# Mutating a minibinder against a PaaI family thioesterase

The target was a bacterial PaaI family thioesterase.

Target sequence: MNTTPLQDRLPKDSGGRICFGCGADNHRGLRIKSHMEGDECVCRFTPEEHHAAFPNILNGGIIATIMDCHAIWTSVGARHRTLGYDDTGESRTMFVTKKMTVEFLKPTPMGTELEVRARVVETRGKSSRVIVELRAKDGITARAEVTAVRVED

Starting binder: NLLDMGFKMTITYYISDDTGREDAVVAFVKESEGLAIEVDTENQGQGLHNLKAEVYRRGRMLHKKKASGIIRTEEDLIRIAMKLASEAFEEASQ

Backbone model:
């Protein structure tokens, strides 16, 4: 998909642009980029050397950060679809994480592109429940469930 | 009427975590123009509901409007939500 990443659609003066995980203006952060693909949201990420926990194994905290931020942006993308808003243009929709549970199923390798896929599976008013899977070439290495809450503009 | 203007209506019911009572979101969406009006209820008990309509264009909130009403049936919900949404949309267009 060659659309503008969701993170890049925040207004230039938004405080959300500095997040360690996903802030477009945080040049010392992970700067993940998320795109809606139908009902799923996709982020592709290639770990760098300093993200390691052990030789060739990605740090669990980095995994959790990526899954957390990507779940938030998945909630934003799903909200856009509910409101009849396409994947272009500026966005001021904001969610915050209320709860996250992460399962580390097997070691996540370094040195290759990882795929994070997420989808909203339930919405209750301003609350969304998001399921997230981290995939390496050998299959799913981590799974998360995130409760995201929409905040007033 | 918003339906005559090309909006599609949906209703989603849920149980509020805060009160344990049933609430609803009534959404009116005109996807071709990126327009949405979302009416959310807060069930106060004994049929009384507070309602808030929010008008969006391309994800940006343009306006909000509040009301109260007695809702005992889905027909009540649709009538009250449609009226509030229409008023909020008209105000947002001025």
């Amino acid at each position: 998909m060659n659309t503008t990443p969701l993170q890049d659609r925040l207004p230039k003066d938004s405080g959300g642009r500095i997040c360690f995980g996903c802030g477009a203006d945080n040049h010392r952060g992970l700067r993940i980029k998320s795109h809606m693909e139908g009902d799923e949201c996709v982020c592709r990420f290639t770990p760098e050397e300093h993200h390691a926990a052990f030789p060739n194994i990605l740090n669990g905290g980095i995994i959790a950060t990526i899954m957390d931020c990507h779940a938030i942006w998945t909630s934003v993308g799903a909200r856009h679809r509910t409101l009849g808003y396409d994947d272009t243009g500026e966005s001021r929709t904001m969610f915050v994480t209320k709860k996250m549970t992460v399962e580390f199923l097997k070691p996540t390798p370094m040195g290759t592109e990882l795929e994070v896929r997420a989808r909203v599976v339930e919405t209750r008013g301003k609350s969304s429940r998001v399921i997230v899977e981290l995939r390496a070439k050998d299959g799913i290495t981590a799974r998360a469930e995130v409760t995201a809450v929409r905040v007033e503009d | 009427n918003l339906l005559d203007m090309g909006f599609k209506m949906t209703i989603t019911y849920y149980i509020s975590d805060d009160t344990g009572r049933e609430d609803a979101v009534v959404a009116f969406v005109k996807e071709s123009e990126g327009l949405a009006i979302e009416v959310d209820t807060e069930n106060q008990g004994q049929g009384l509901h507070n309602l808030k309509a929010e008008v969006y264009r391309r994800g940006r909130m343009l306006h909000k409007k509040k009301a109260s009403g007695i809702i005992r049936t889905e027909e009540d919900l649709i009538r009250i939500a449609m009226k509030l949404a229409s008023e909020a949309f008209e105000e947002a267009s001025q």

All structures and binding effects here were predicted by computer, not measured in a laboratory.

## 1. D17M, V29T and R60E

The binder's loop residue D17 formed a salt bridge with target R124, V29 grazed target T82, L83 and G84, and R60 lay near the like-charged target R92. The D17M/V29T/R60E variant was predicted to bind worse and was dropped. It could not be placed reliably on the target. Methionine cannot keep the salt bridge, which may have mattered, but the mutations were not separated.

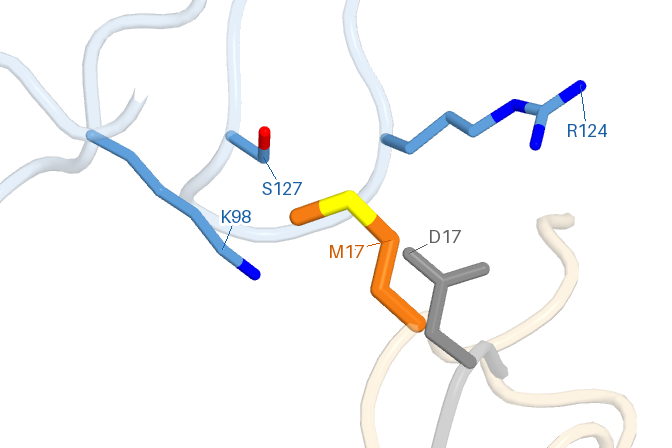
D17M near target K98, R124 and S127, with the old side chain gray, the new one orange and target residues blue. Each close-up shows one of several predicted models, with close polar atoms joined by dashes; the discussion ignores those that don't recur across predictions.

## 2. A36R

Binder A36, on strand 3, rested against the target's helical L83. Judged against the starting design, A36R conferred no real change in predicted binding and was set aside. The arginine reached target T82 too, but approached positively charged R79. Binder D18 gained a salt bridge to target K98 while binder K52 lost one to target E152, so gains and losses may have cancelled.

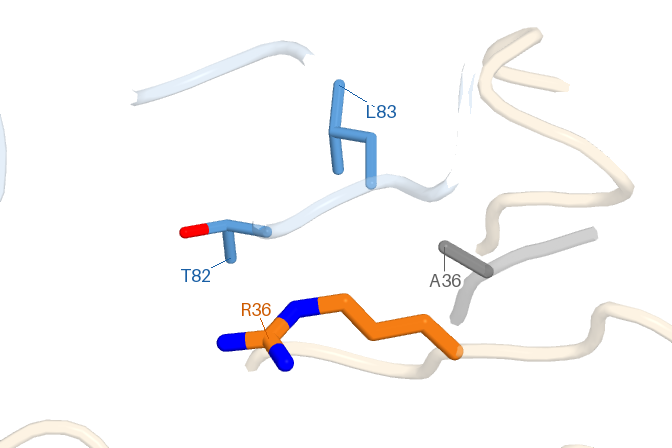
A36R beside target T82 and L83.

## 3. K8E and D40F

Neither K8 on binder strand 1 nor D40 on strand 3 touched the target consistently. Grafting K8E and D40F onto the starting binder improved its predicted grip, making this the working design. E8 made no lasting contact, whereas F40 lay against target G125 and K126. Binder E54 gained a salt bridge to K126, and binder K52 lost its own to target E152. An aromatic ring plausibly suits the exposed glycine backbone and lysine's hydrocarbon stem, though neither mutation was tested alone.

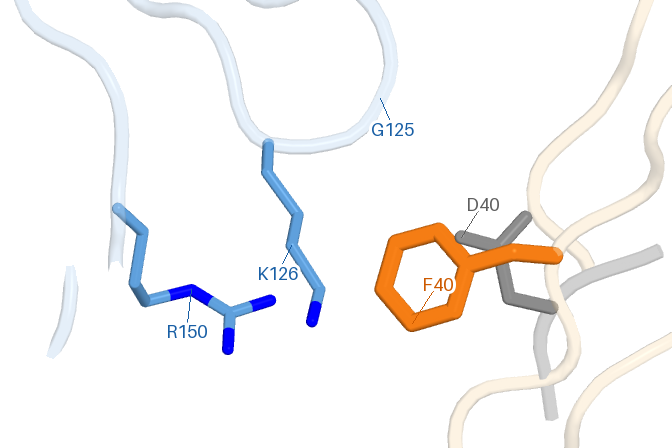
D40F with target G125, K126 and R150.

## 4. A36R and Q46D

Binder A36 still leaned on target L83, while loop residue Q46 had no regular partner. With A36R and Q46D, the binder ended up with about the same predicted binding, and neither was kept. R36 sat near target R79, and D46 stayed uninvolved. Binder D18 again paired with target K98, perhaps offset by lost packing against target G84 and Y85.

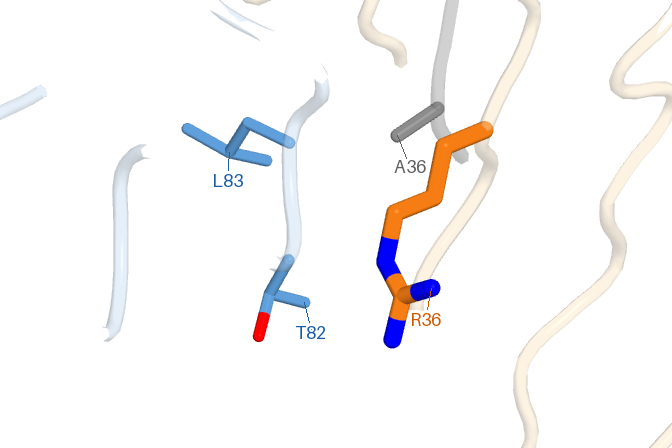
A36R alongside target T82 and L83.

## 5. S16D, K52E and Y56H

Binder S16 brushed target R124. On strand 4, K52 lay near the like-charged target K126, and Y56 contacted target R79 and L83 while hydrogen-bonding to R150. The S16D/K52E/Y56H variant was predicted to bind better and became the working design.

D16 and E52 made no persistent contacts, H56 only skimmed target R79 and R150, and binder I15 lost a backbone hydrogen bond to target R124. Relieving the repulsion between lysines may have helped, but the contacts did not single out a cause.

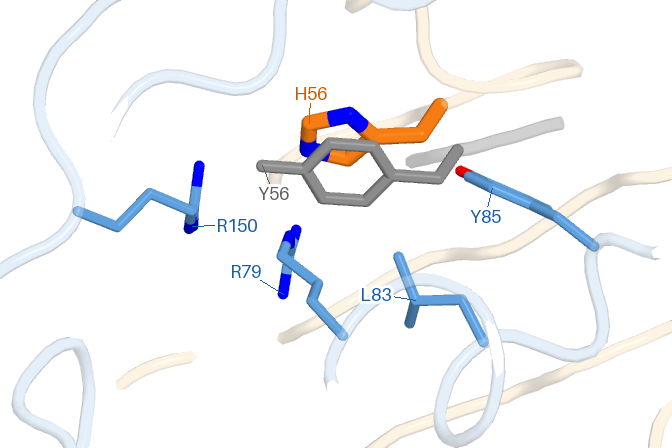
Y56H among target R79, L83, Y85 and R150.

## 6. E31D

The binder's loop residue E31 nestled against target G84. Judged against the working design, E31D left computed binding essentially unchanged and was not retained. The shorter acid only grazed target L83 and G84, suggesting that this packing contributed little.

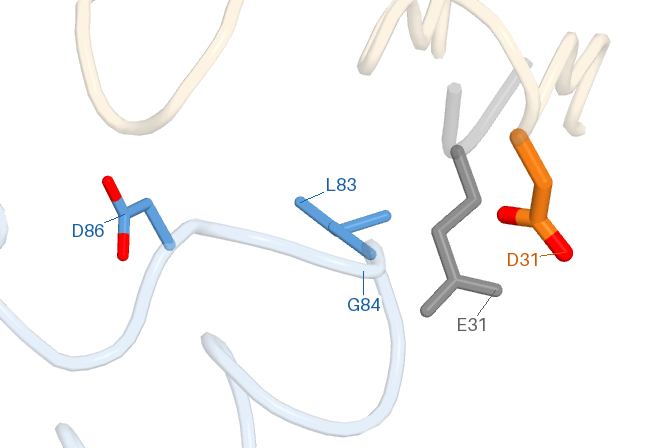
E31D near target L83, G84 and D86.

## 7. A36R

Binder A36 again started against target L83. Grafting A36R onto the working design improved its predicted grip, and the mutation was carried forward.

The binder shifted, with R36 against target T82 and still near R79. Binder D18 and E54 gained salt bridges to target K98 and R79 respectively, although E54 also neared the acidic target D153 and binder K64 lost its bridge to target E152. Since A36R had been neutral in earlier backgrounds, its benefit probably depended on the intervening mutations and the new pose.

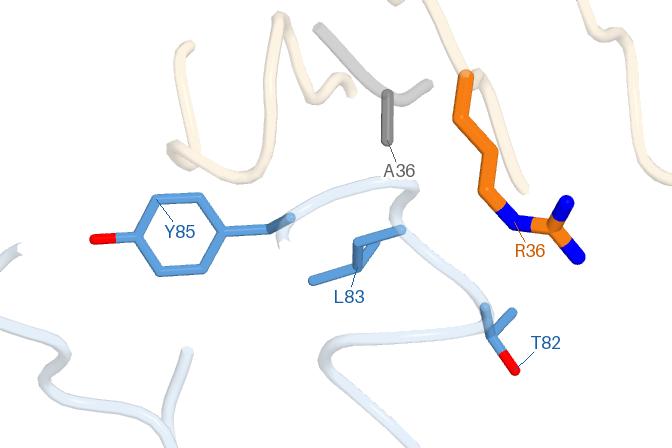
A36R with target T82, L83 and Y85.

## 8. F40Y, E54S and R60Y

Binder F40 covered target G125 and K126, E54 formed salt bridges with target R79, K126 and R150, and R60 brushed target Y85 and E90. With F40Y, E54S and R60Y, the binder ended up with weaker predicted binding, and the set was discarded. Y40 kept the packing and hydrogen-bonded to target R150, and Y60 settled against target Y85, but S54 had no stable partner. Losing the glutamate's salt bridges likely outweighed those additions.

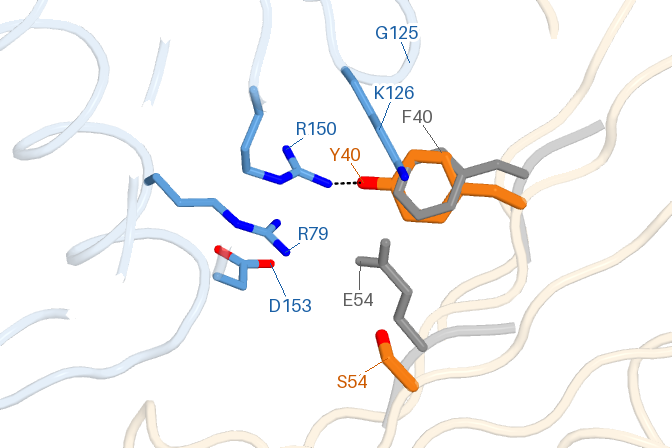
F40Y and E54S with target R79, G125, K126, R150 and D153.

## 9. E22L, V25T and F89L

On binder strand 2, V25 lightly touched target G125, while E22, like the helical F89, made no steady contact. The E22L/V25T/F89L variant was predicted to bind about as well and was not adopted. T25 kept the light touch and neither leucine engaged the target, consistent with peripheral positions.

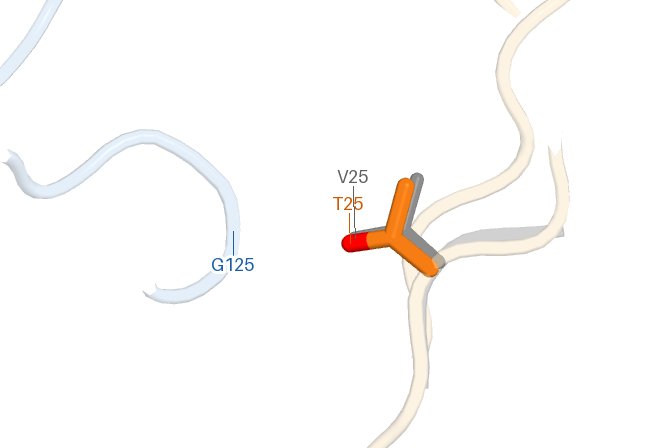
V25T beside target G125.

## 10. V25T, E31P and H56Y

Binder V25 skimmed target G125, E31 no longer had a partner, and H56 now pressed against target L83 and D153, hydrogen-bonding to the latter. Judged against the working design, V25T, E31P and H56Y conferred no appreciable change in modelled binding and were left behind.

T25 and P31 added no contacts. Y56 kept histidine's contacts and added hydrogen bonds to target R79 and R150, while the backbone of binder G59 bonded to target Y85. The extra bonds brought no evident benefit, so either polar ring seemed acceptable.

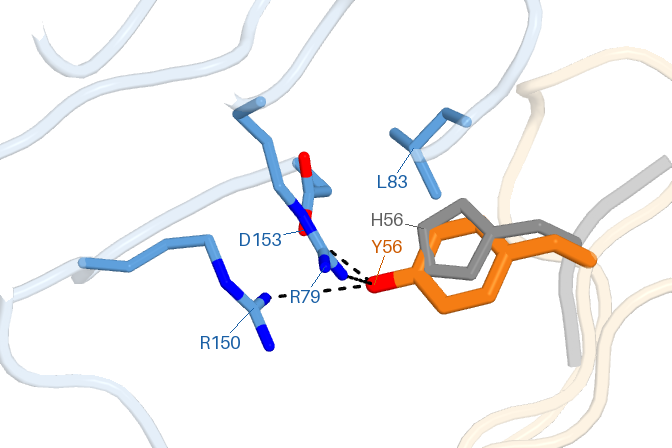
H56Y among target R79, L83, R150 and D153.

## 11. E38W and R58Y

Binder E38, on strand 3, formed a salt bridge with target R79, and loop residue R58 grazed target Y85. Grafting E38W and R58Y onto the working design greatly loosened its predicted grip, so both were rejected. No dependable pose emerged. Replacing the acid facing R79 with a bulky, uncharged ring was a plausible cause, though R58Y may have contributed.

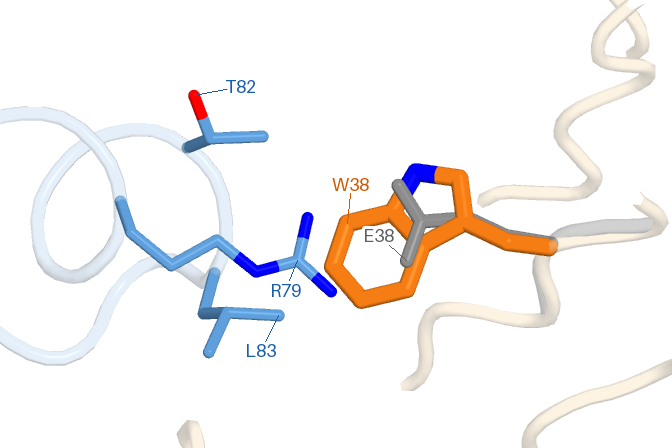
E38W laid onto the working design's pose, near target R79, T82 and L83.

## 12. E38Y and H56Y

Binder E38 paired with target R79, and H56 contacted target L83 and D153. With E38Y and H56Y, the binder ended up with far weaker predicted binding, and the working design stood. Y38 leaned on target L83 instead of forming the salt bridge, while Y56 hydrogen-bonded to target R79 and D153. H56Y had been tolerated in design 10, which pointed toward the lost charge at binder position 38.

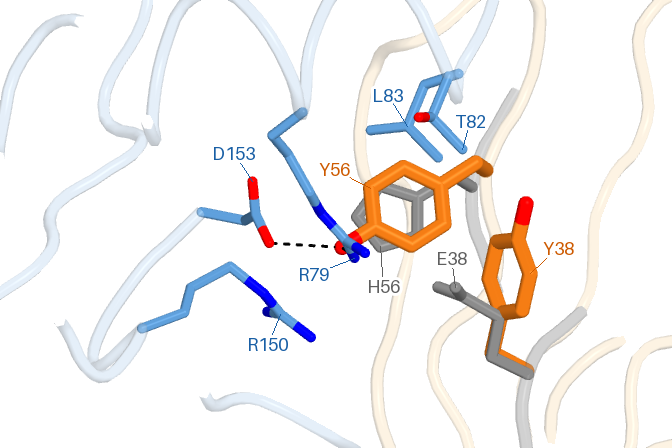
H56Y and E38Y with target R79, T82, L83, R150 and D153.

## 13. D17N, E54L and G59L

Binder D17 paired with target R124, E54 bridged target R79, K126 and R150, and loop residue G59 brushed target L83 and Y85. The D17N/E54L/G59L variant was predicted to bind far worse and was dropped.

N17 held R124 by a hydrogen bond only, L54 made just glancing contacts, and binder H56 lost its hydrogen bond to target D153. L59 fitted against target H80, L83 and Y85, but this apparently could not compensate for removing acids from a basic surface.

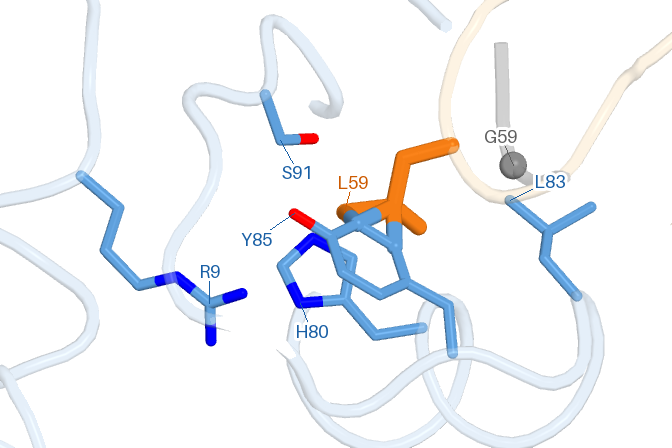
G59L with target R9, H80, L83, Y85 and S91.

## 14. V25T

Binder V25 made only slight contact with target G125. Judged against the working design, V25T alone conferred no notable change in expected binding and was not kept. Threonine, similar in shape to valine, preserved that contact and apparently gained nothing from its hydroxyl.

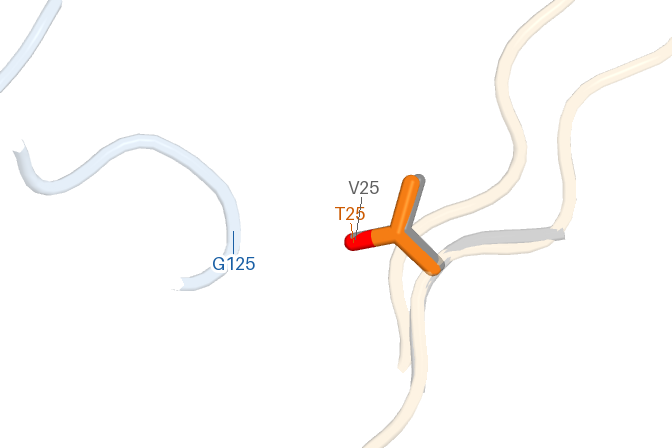
V25T next to target G125.

## 15. F40N

Binder F40 lay across target G125 and K126. Grafting F40N onto the working design sharply loosened its predicted grip, so phenylalanine stayed. N40 only skimmed target G125, K126 and R150, and a new salt bridge from binder E38 to R150 did not rescue it. This single mutation isolated position 40 and suggested that a small polar group could not replace the ring's packing.

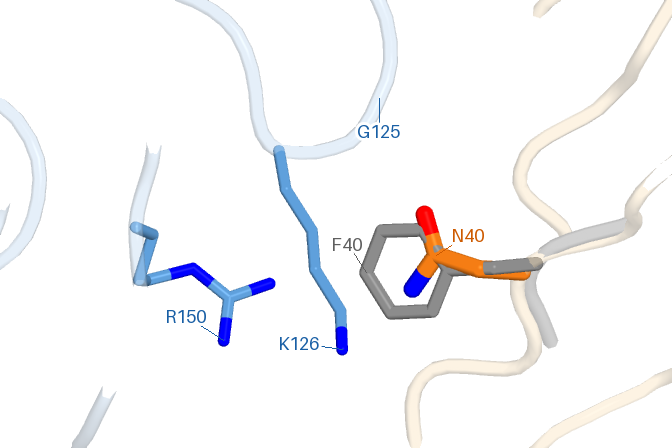
F40N near target G125, K126 and R150.

## 16. E38K and E54S

Binder E38 and E54 both paired with target R79, and E54 also reached target K126 and R150. With E38K and E54S, the binder ended up with far poorer predicted binding, and neither was retained. Its position on the target became uncertain, probably because both acids were gone and a positive charge had been introduced opposite R79.

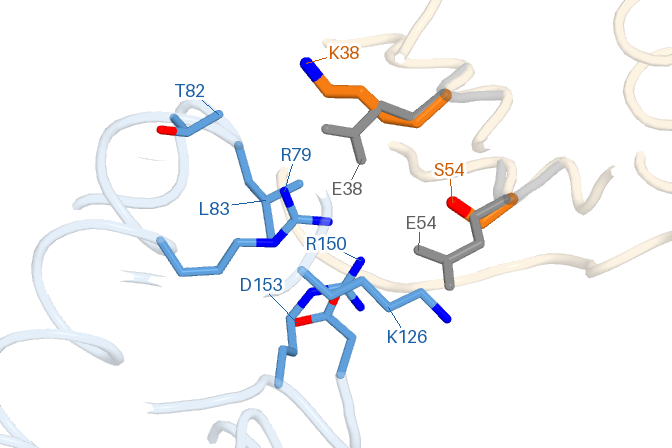
E54S and E38K laid onto the working design's pose, with target R79, T82, L83, K126, R150 and D153.

## What the predictions favored

Design 7 was the best overall, carrying K8E, S16D, A36R, D40F, K52E and Y56H. It was predicted to bind far better than the starting design, with a confidently modelled interface.

Final binder: NLLDMGFEMTITYYIDDDTGREDAVVAFVKESEGLRIEVFTENQGQGLHNLEAEVHRRGRMLHKKKASGIIRTEEDLIRIAMKLASEAFEEASQ

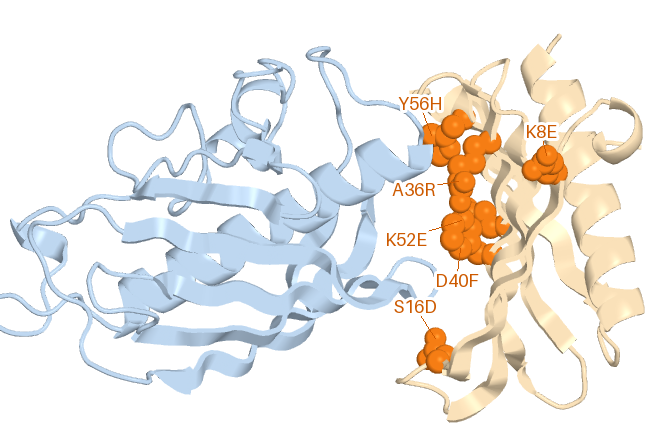
The final complex, with the target pale blue, the binder pale orange and side chains that differ from the start as orange spheres.

The predictions favored acids facing this target's basic residues. Binder E38 and E54 appeared central, sharing target R79, with E54 also reaching K126 and R150. Binder D17, D18 and E52 paired with target R124, K98 and K126 respectively.

They also favored an aromatic ring at binder position 40 over target G125 and K126, with binder Y14 nearby against target R124 and G125. Histidine or tyrosine suited binder position 56, against target L83 and D153. Arginine at binder position 36, against target T82, helped only in the later background, while positions 25 and 31 tolerated the substitutions tried.

The changes to avoid were a small polar residue at binder position 40 and loss of the acids at 17, 38 or 54. Those acids were only replaced alongside other mutations, but every design lacking one was predicted to bind worse, even when it gained packing elsewhere.